# Shaping an antibody against a PqqD family protein

The target is a PqqD family protein from Clostridiaceae, possibly a single domain of it. The binder is an antibody Fv with a heavy chain (HC) and a light chain (LC), each numbered sequentially.

Target sequence: MEVFSMVRNVYKRNILYRIRKLDNRNILFGPSHCLELNELALLIWNNLNGENNTEYLINLIQSQYEEIDKETIEKDILDFIEGLADKNIINACV

Starting design: VH: QVQLKQSGPGLVQPSQSLSITCTVSGFPLNLYVIHWVRQSPGKGLEWLGVIYDDGDTDYNTPFTSRLSINKDNSKSQVFFKMNSLQSNDTAIYYCARGTLVLYTYLAYWGQGTLVTVSA VL: DILLTQSPVILSVSPGERVSFSCRASQSIYDNLHWYQQRTNGSPRLLIKYANRLADGIPSRFSGSGSGTDFTLSINSVESEDIADYYCQQGDQLPFTFGAGTKLELK

This is the structural model for those sequences.
Amino acid sequence: MEVFSMVRNVYKRNILYRIRKLDNRNILFGPSHCLELNELALLIWNNLNGENNTEYLINLIQSQYEEIDKETIEKDILDFIEGLADKNIINACV
Amino acid sequence: QVQLKQSGPGLVQPSQSLSITCTVSGFPLNLYVIHWVRQSPGKGLEWLGVIYDDGDTDYNTPFTSRLSINKDNSKSQVFFKMNSLQSNDTAIYYCARGTLVLYTYLAYWGQGTLVTVSA
Amino acid sequence: DILLTQSPVILSVSPGERVSFSCRASQSIYDNLHWYQQRTNGSPRLLIKYANRLADGIPSRFSGSGSGTDFTLSINSVESEDIADYYCQQGDQLPFTFGAGTKLELK
């Protein structure tokens, strides 16, 4: 029913973190954390540029993966983003 | 909704093979990873391996010679096979879905498959 | 492999009491420590992710704290439905490893 306001946050990558590709694995590397991301997470990471809200990211992913249910991917994207924000790997924009 | 349903349960003779099918719904297997964990009285919860979204696998070192994980993305099924079972392999075996970060927590678990290896 | 040591083995409490569960890692795992509840005949249920974040649908009486090597799960007022085994799990590296568990029982 009411879902639009819950996905309006915009996030920006912390400049101290970057992607390094090793043996076809995507490693998000920075001062305090080293995370291995799957290809879907990498797509999300590349679009956390301070301009795209979570709804944009959901729609982007659905345009490339038509078989994914929107409610499922929304939950997974929000969980991923919350985890990165808690680690200061990304920051919420005002 | 995300669900993982396992084939169940099994009585296995020593040295025989174990096969478990984990059928998933609510997400596509080509975008998510599936972990396998067992729980036994002797060793508690023990991570066994993972099959990645691209079909690659990693196995816990003690199991590398006898564990095989495969999947069929179009059928939403993951296939767990372990050879040469012995009595200490008696356990409940679980499949569980990973997250978009490959090394995290396991929020979605199958119901478990009790496997008893006769003495 | 990263060893997780849980203590105590058994906690016996009365309803309404506050309880704490300890998990100690053999090396720093930063905040990559997760807690699970397992009731009799149930699958593990995620309670706390990344040391201190409540998982979806988990009551606010549960909380987690810690970082590095020392971690705590707390229930601020135990209810009868909380009777279960509690496990910690590190997700910092493969293989994932679990603590041996703490059993919570009513006195």
């Amino acid at each position: 029913m009411e879902v639009f306001s819950m996905v309006r946050n915009v996030y920006k990558r912390n400049i101290l973190y970057r992607i390094r590709k090793l043996d076809n694995r995507n490693i998000l590397f920075g001062p305090s954390h080293c995370l291995e991301l799957n290809e879907l997470a990498l797509l999300i990471w590349n679009n956390l540029n301070g301009e795209n809200n979570t709804e944009y990211l959901i729609n982007l992913i659905q345009s490339q993966y038509e078989e994914i249910d929107k409610e499922t991917i929304e939950k997974d994207i929000l969980d991923f983003i919350e985890g990165l924000a808690d680690k200061n790997i990304i920051n919420a924009c005002v | 909704q995300v669900q993982l349903k396992q084939s169940g349960p099994g009585l296995v003779q020593p040295s025989q093979s174990l096969s478990i099918t984990c059928t998933v719904s609510g997400f596509p297997l080509n975008l998510y990873v599936i972990h396998w964990v067992r729980q036994s009285p002797g060793k508690g919860l023990e991570w066994l391996g993972v099959i990645y979204d691209d079909g690659d696998t990693d196995y816990n070192t003690p199991f590398t010679s006898r564990l095989s994980i495969n999947k069929d993305n179009s059928k939403s099924q993951v296939f767990f096979k372990m050879n040469s079972l012995q009595s200490n392999d008696t356990a409940i075996y679980y499949c569980a879905r990973g997250t978009l970060v490959l090394y995290t927590y396991l929020a979605y678990w199958g119901q478990g498959t009790l496997v008893t290896v006769s003495a | 492999d990263i060893l997780l040591t849980q203590s105590p083995v058994i906690l016996s409490v009365s309803p309404g009491e506050r309880v704490s569960f300890s998990c100690r890692a053999s090396q720093s795992i930063y905040d990559n420590l997760h807690w699970y509840q397992q009731r009799t005949n149930g699958s593990p249920r995620l309670l706390i992710k990344y040391a201190n974040r409540l998982a979806d649908g988990i009551p606010s009486r549960f909380s987690g704290s810690g970082s590095g090597t020392d971690f705590t799960l707390s229930i601020n007022s135990v209810e009868s439905e909380d009777i279960a085994d509690y496990y910690c799990q590190q997700g910092d590296q493969l293989p994932f490893t679990f603590g041996a568990g703490t059993k919570l029982e009513l006195k």

The site includes the target's strand residues Arg25 and Glu36, loop residues Asn38, Tyr65 and Ile68, and helical residues Leu40 and Phe80. Around Phe80 lie the charged Lys75, Asp76, Asp79, Glu82, Asp86 and Lys87.

All structures and binding effects here are computed predictions, not laboratory measurements. Each variant is compared with the reference, the best design up to that point.

## HC p.Tyr105Thr and LC p.Arg53Glu

What happens with a smaller residue in CDR-H3 and a reversed charge in CDR-L2?

Result: The variant scores far below the starting design and has no reliable pose. In the reference, HC Tyr105 hydrogen-bonds to target Asp79, and LC Arg53 forms a salt bridge with target Asp86. Threonine may be too short, and glutamate would face an acidic patch.

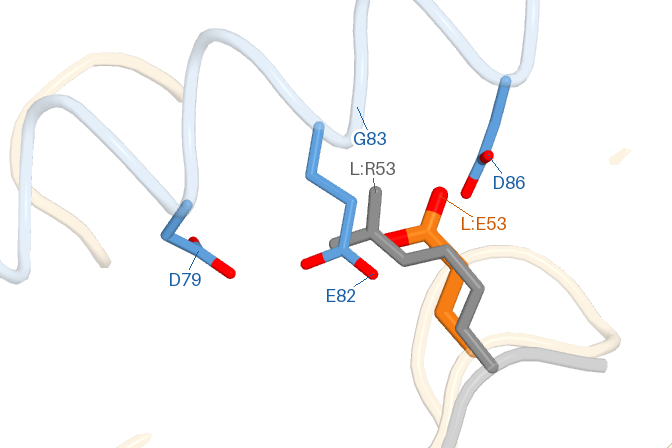
LC p.Arg53Glu laid onto the earlier pose near target Asp79, Glu82 and Asp86, with the old side chain gray, the new one orange and target residues blue. Only one of the repeated predictions is pictured each time, with dashes for its possible hydrogen bonds; the discussion ignores those that don't recur across predictions.

## HC p.Leu31Asn and HC p.Arg97Glu

How does a polar residue in CDR-H1 combine with an acid in CDR-H3?

Result: Predicted binding is far weaker, with no dependable pose. HC Leu31 ordinarily rests against target Tyr65 and Ile68, while HC Arg97 pairs with target Asp76. Turning that attraction into repulsion is a plausible cause, though asparagine may contribute.

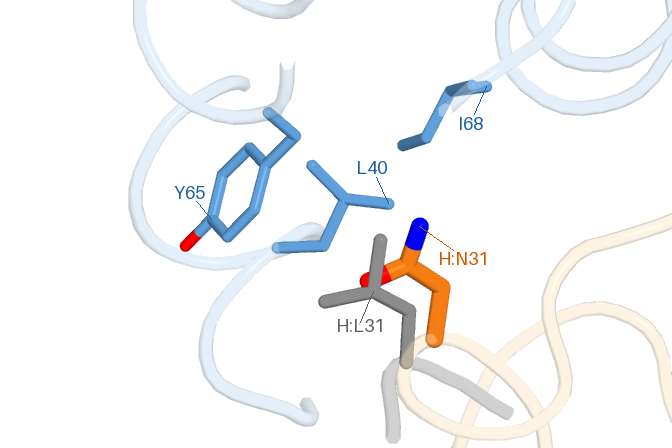
HC p.Leu31Asn laid onto the earlier pose beside target Leu40, Tyr65 and Ile68.

## HC p.Tyr103Ser and HC p.Tyr105Asn

Can small polar residues stand in for two CDR-H3 tyrosines?

Result: This variant scores far below the reference, and its placement is uncertain. HC Tyr103 packs against and hydrogen-bonds to target Glu36, and HC Tyr105 bonds to target Asp79. Both replacements can form hydrogen bonds but probably lack the reach and bulk.

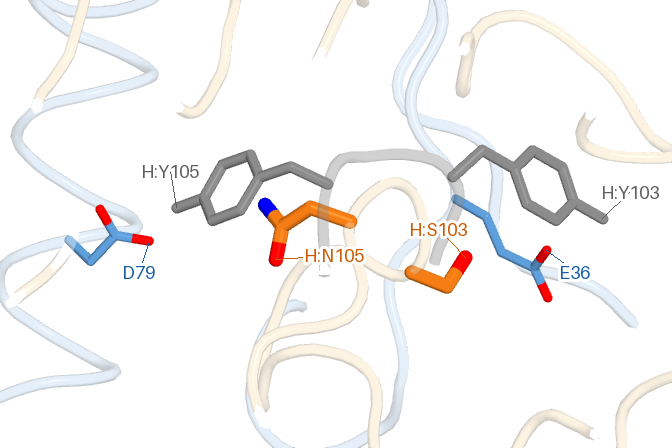
HC p.Tyr103Ser and p.Tyr105Asn with target Glu36 and Asp79.

## HC p.Tyr52Ser and HC p.Leu102Asp

What follows from serine in CDR-H2 and aspartate in CDR-H3?

Result: The variant is predicted to bind far worse, without a trustworthy pose. HC Tyr52 only grazes target Arg25 in the reference, but HC Leu102 pairs backbones with target Glu36 and packs against it and Leu37. Aspartate there would probably repel Glu36.

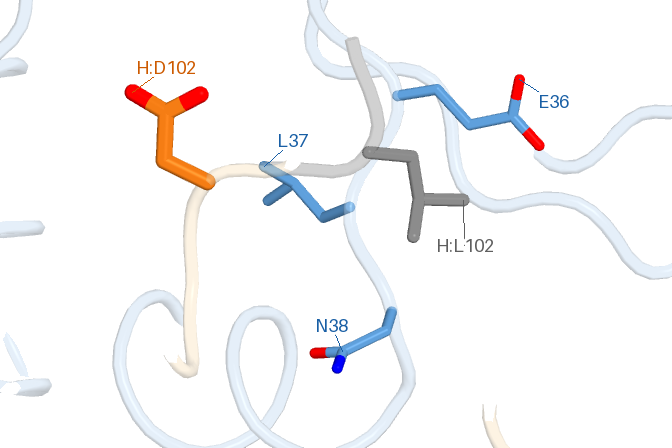
HC p.Leu102Asp laid onto the earlier pose beside target Glu36, Leu37 and Asn38.

## HC p.Asp58Arg and HC p.Leu102Val

What if CDR-H2 swaps a charge while a CDR-H3 leucine shortens?

Result: The variant scores above the reference and replaces it. HC Val102 keeps the backbone bond and packing with target Glu36, plausibly because valine suits an extended backbone. HC Arg58 brushes target Arg25, where aspartate made no steady contact. HC Tyr52 now bonds to and packs against Glu36, while HC Gly26 loses its bond to target Thr72. Neither change can be credited alone.

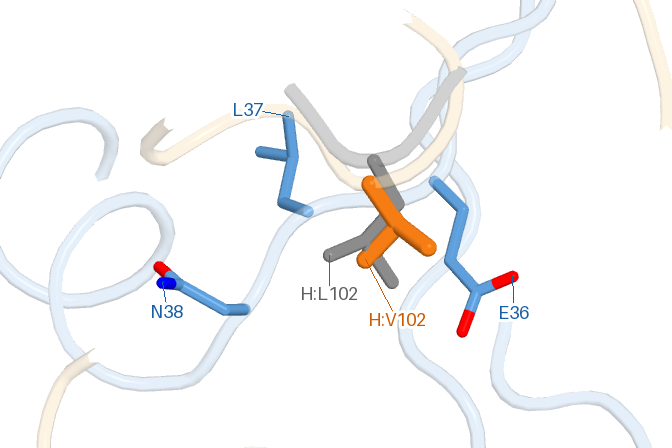
HC p.Leu102Val beside target Glu36, Leu37 and Asn38.

## HC p.Gly26Tyr and LC p.Asp56Thr

Does it matter if CDR-H1 gains a ring and CDR-L2 loses an acid?

Result: The variant scores about level with the reference, which stays. HC Tyr26 only skims target Asp69 and Thr72. LC Thr56 gives up aspartate's salt bridge to target Lys75, suggesting that this bridge is dispensable.

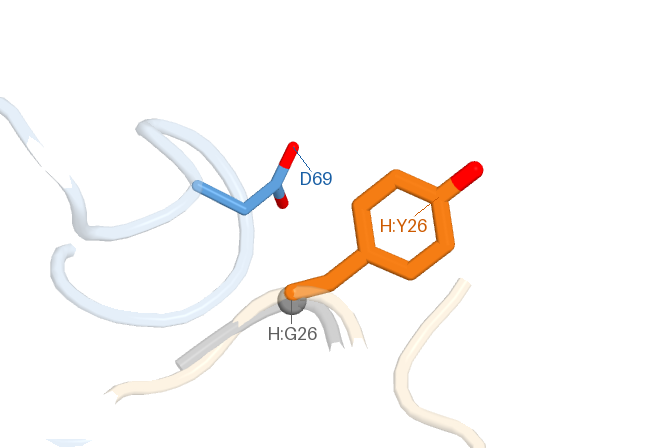
HC p.Gly26Tyr near target Asp69.

## HC p.Leu31Thr and HC p.Thr99Leu

What comes of exchanging leucine and threonine between CDR-H1 and CDR-H3?

Result: Predicted binding is essentially unchanged, and the reference stands. HC Thr31 keeps the backbone bond to target Asn38 and the packing on Leu40 and Tyr65, adding Ile68. Its methyl group may supply enough nonpolar surface. HC Leu99, like the threonine before it, makes only glancing contact.

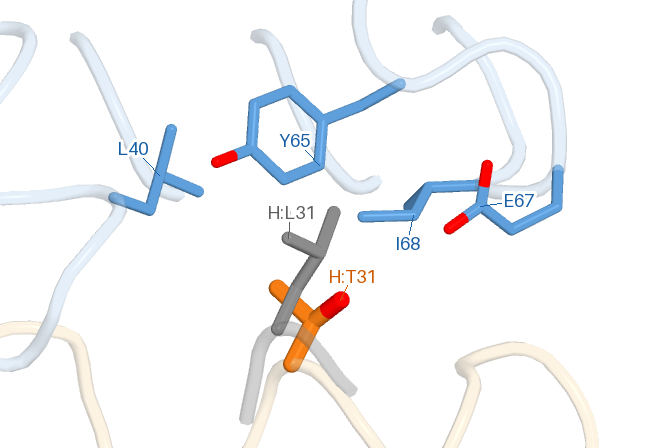
HC p.Leu31Thr among target Leu40, Tyr65, Glu67 and Ile68.

## HC p.Asp56Phe and LC p.Asp56Glu

How do an aromatic ring in CDR-H2 and a longer acid in CDR-L2 fare?

Result: They score on a par with the reference and are not kept. HC Phe56 trades a salt bridge with target Arg25 for packing against it. LC Glu56 still touches target Lys75 but loses that salt bridge. The new packing, and a bridge gained between LC Arg53 and target Asp79, may compensate.

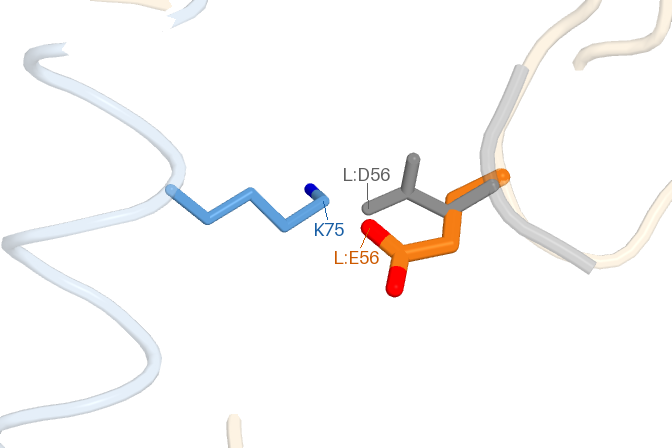
LC p.Asp56Glu beside target Lys75.

## HC p.Pro28Leu and HC p.Arg58Asp

What if CDR-H1 loses its proline and CDR-H2 regains its original aspartate?

Result: The variant is predicted to bind far more weakly, with no settled pose. In the reference, HC Pro28 lies against target Glu67 and Ile68, and its rigid ring may shape the loop. HC Arg58 hardly meets the target, so contacts say little about its role.

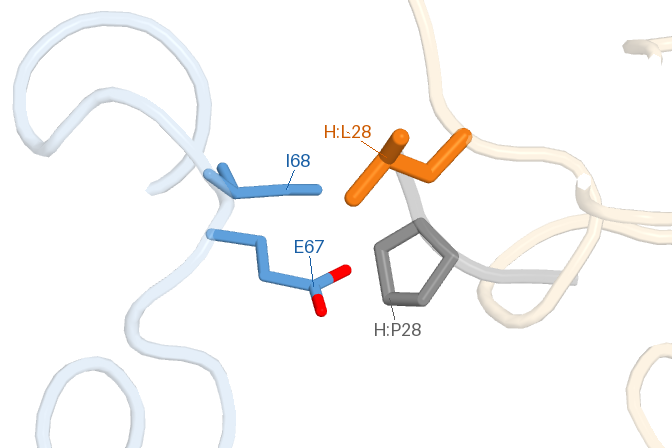
HC p.Pro28Leu with target Glu67 and Ile68.

## HC p.Arg58Gln and LC p.Asp31Leu

What does neutralizing a charge in both CDR-H2 and CDR-L1 do?

Result: The variant scores far below the reference and cannot be placed reliably. Leucine cannot reproduce the salt bridge from LC Asp31 to target Lys87. That may explain the drop, but HC Arg58 is removed here too.

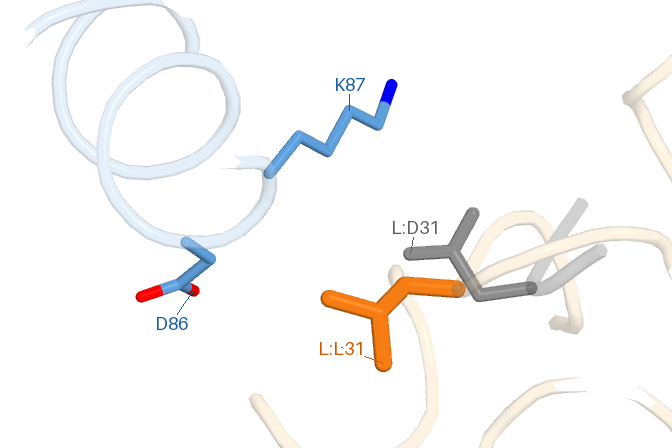
LC p.Asp31Leu with target Asp86 and Lys87.

## HC p.Leu100Tyr and HC p.Tyr108Trp

Is there room for two larger side chains in CDR-H3?

Result: The variant is predicted to bind worse. HC Tyr100 keeps leucine's backbone bond to target Asn38 and contact with Leu40, and reaches Ala41, Ile44, Ile73, Asp76 and Ile77, but leaves Phe80. HC Trp108 loses a faint contact with target Lys75. Burying tyrosine's hydroxyl among largely nonpolar residues may be costly.

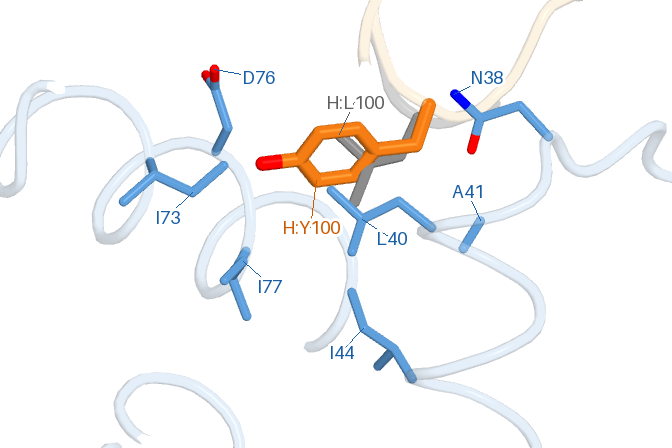
HC p.Leu100Tyr among target Asn38, Leu40, Ala41, Ile44, Ile73, Asp76 and Ile77.

## HC p.Leu100Asp and LC p.Arg53Lys

How about an acid at that CDR-H3 position, with lysine in CDR-L2?

Result: Predicted binding is far worse, and no convincing pose emerges. HC Asp100 would put a charge where leucine meets target Leu40 and Phe80, close to Asp76. LC Lys53 stays positive but may not match arginine's bridging of target Glu82 and Asp86.

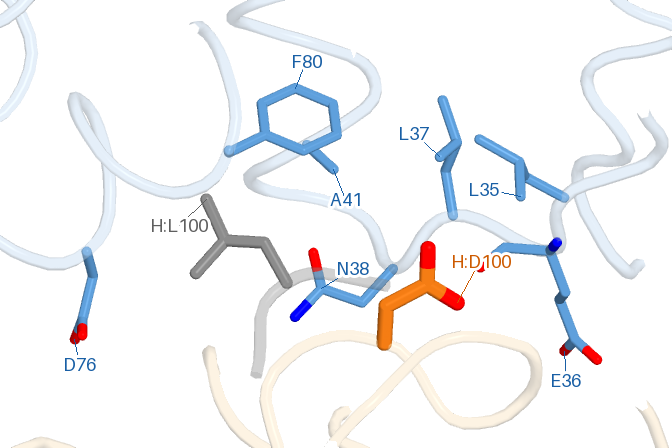
HC p.Leu100Asp laid onto the earlier pose near target Glu36, Asn38, Ala41, Asp76 and Phe80.

## HC p.Leu100Trp and LC p.Asn32Gly

And what of tryptophan there, with glycine in CDR-L1?

Result: The variant scores about the same, so the reference remains. HC Trp100 retains the backbone bond to target Asn38 and the packing on Leu40 and Phe80, extending to Ala41, Ile61, Asp76 and Ile77. LC Gly32 drops a marginal contact with target Lys87. The pocket apparently accepts bulk, so size alone is unlikely to explain the tyrosine variant.

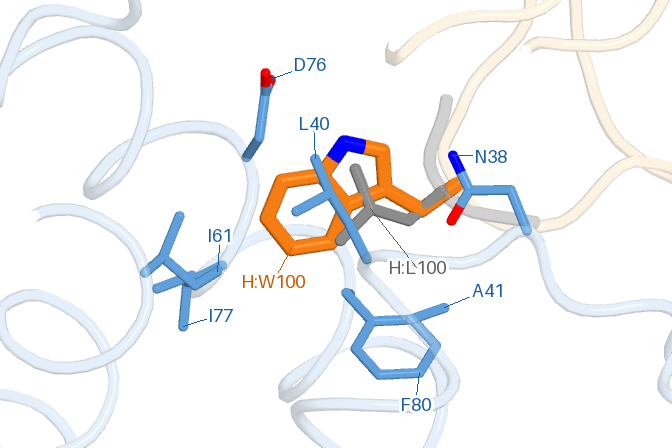
HC p.Leu100Trp among target Asn38, Leu40, Ala41, Ile61, Ile77 and Phe80.

## HC p.Tyr52Phe and HC p.Asp54Glu

Do two conservative changes in CDR-H2 make a difference?

Result: The variant scores below the reference. HC Tyr52 packs on target Arg25 and Glu36 and hydrogen-bonds to the latter, while HC Asp54 forms a salt bridge with Arg25. Neither replacement holds a steady contact, suggesting that this patch depends on precise geometry.

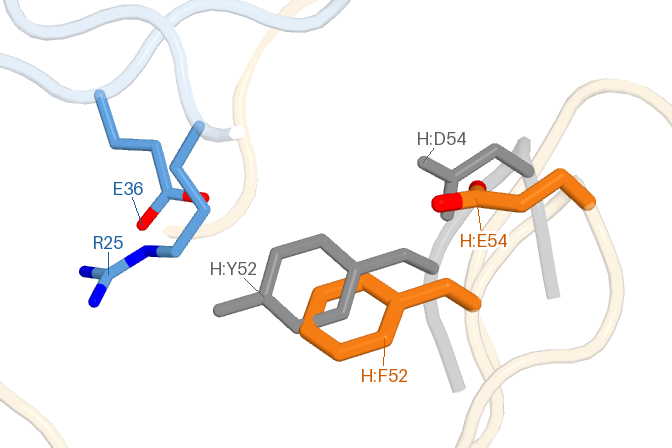
HC p.Tyr52Phe and p.Asp54Glu with target Arg25 and Glu36.

## HC p.Tyr103Leu and LC p.Tyr30Ile

What happens when tyrosines in CDR-H3 and CDR-L1 become aliphatic?

Result: The variant is predicted to bind more tightly and becomes the reference. HC Leu103 still packs on target Glu36 without tyrosine's hydrogen bond, so nonpolar bulk may matter more than the hydroxyl. LC Ile30 lightly touches target His33 as well as Ser32. The contacts do not clearly explain the gain.

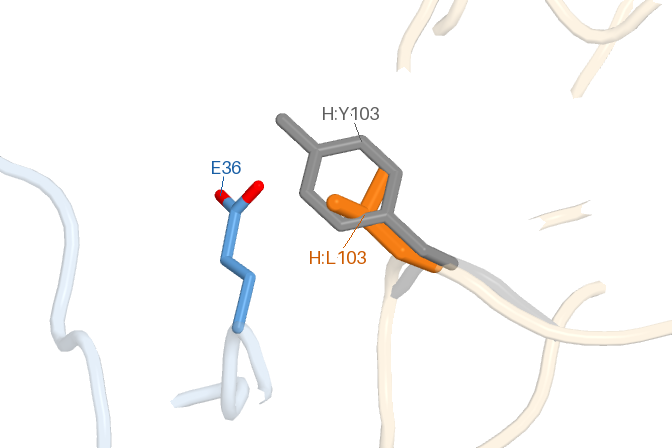
HC p.Tyr103Leu beside target Glu36.

## HC p.Phe27Gln and HC p.Asp53Glu

How does glutamine in CDR-H1 pair with a longer acid in CDR-H2?

Result: The variant scores above the reference and takes its place. Where phenylalanine made no steady contact, HC Gln27 packs on target Ile68 and hydrogen-bonds to Asp69. HC Glu53 bonds to target Asn38, whereas aspartate bonded to the Glu39 backbone. The pose shifts: HC Thr99 settles against target Asp76, HC Tyr32 leaves it, and HC Leu31 loses its bond to Asn38. The gain may reflect this whole rearrangement.

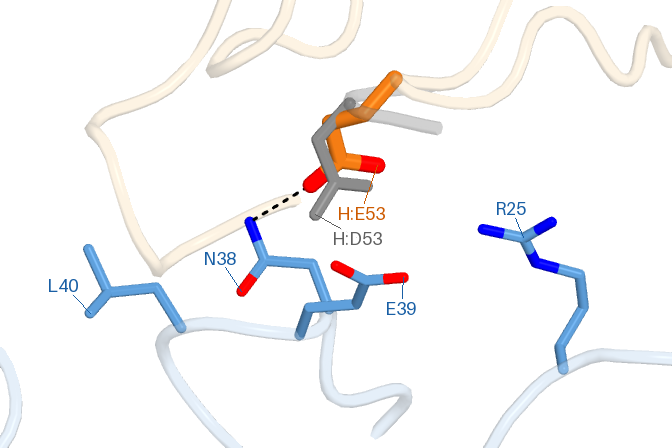
HC p.Asp53Glu near target Arg25, Asn38, Glu39 and Leu40.

## HC p.Pro28Leu and HC p.Val101Asp

What does leucine in CDR-H1 do alongside aspartate in CDR-H3?

Result: The variant is predicted to bind far more weakly. HC Val101 packs on target Leu40, Ala41 and Phe80, whereas aspartate meets only Leu35, probably because its charge suits that pocket poorly. HC Leu28 touches target Ile68 instead of Glu67. The pose shifts, losing the hydrogen bonds from HC Gln27 and Glu53, and the salt bridge from HC Arg58 to target Asp23.

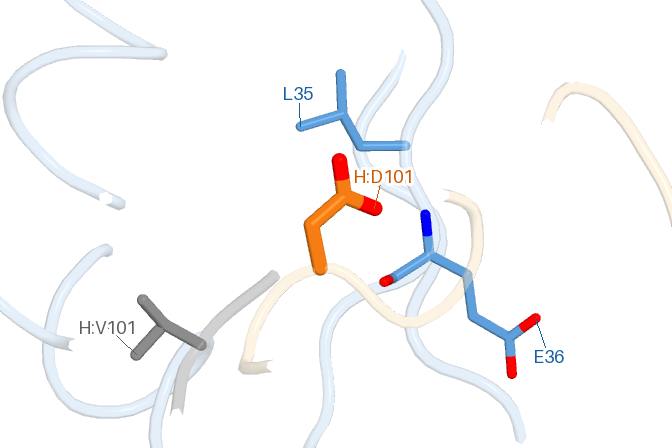
HC p.Val101Asp near target Leu35 and Glu36, with the old binder laid onto the new pose.

## What this target wants from a binder

The best design carries HC p.Phe27Gln, p.Asp53Glu, p.Asp58Arg, p.Leu102Val and p.Tyr103Leu, plus LC p.Tyr30Ile. It scores far above the start, with a confidently predicted interface.

Final design: VH: QVQLKQSGPGLVQPSQSLSITCTVSGQPLNLYVIHWVRQSPGKGLEWLGVIYEDGDTRYNTPFTSRLSINKDNSKSQVFFKMNSLQSNDTAIYYCARGTLVVLTYLAYWGQGTLVTVSA VL: DILLTQSPVILSVSPGERVSFSCRASQSIIDNLHWYQQRTNGSPRLLIKYANRLADGIPSRFSGSGSGTDFTLSINSVESEDIADYYCQQGDQLPFTFGAGTKLELK

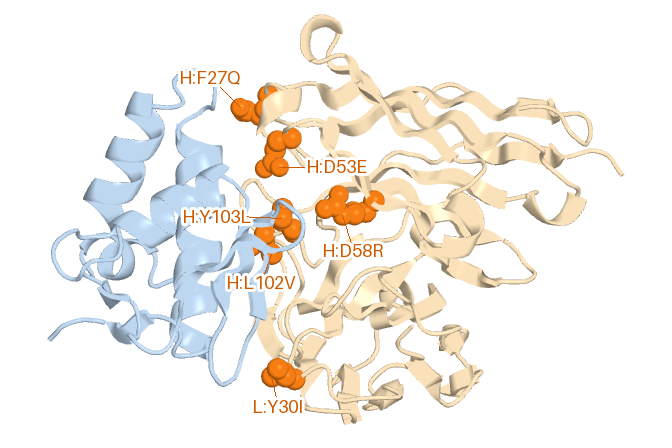
The final complex, with the target pale blue, the binder pale orange and side chains that differ from the start as orange spheres.

Changes always come in pairs here, so preferences at single positions are inferences. The predictions favor a nonpolar CDR-H3 center: HC Leu100 and Val101 against the patch formed by target Leu40, Ala41 and Phe80, with Val102 next to them and Leu103 against target Glu36 and Asn38.

Around it, they favor matched polar partners. HC Tyr52 and Asp54 meet target Arg25, HC Glu53 meets Asn38, and HC Arg58 meets Asp23. HC Gln27 and Pro28 fit the target's Glu67 to Asp69 loop. Along the helix, HC Tyr105 and LC Lys49 engage target Asp79, LC Arg53 bridges Asp79, Glu82 and Asp86, and LC Asp31 pairs with Lys87. Position 56 of either chain appears more forgiving.

The predictions argue against acids at HC 97, HC 100 to 102 and LC 53, small polar residues at HC 105, and replacing HC Pro28 or Arg58. Extra contacts alone do not ensure better predicted binding.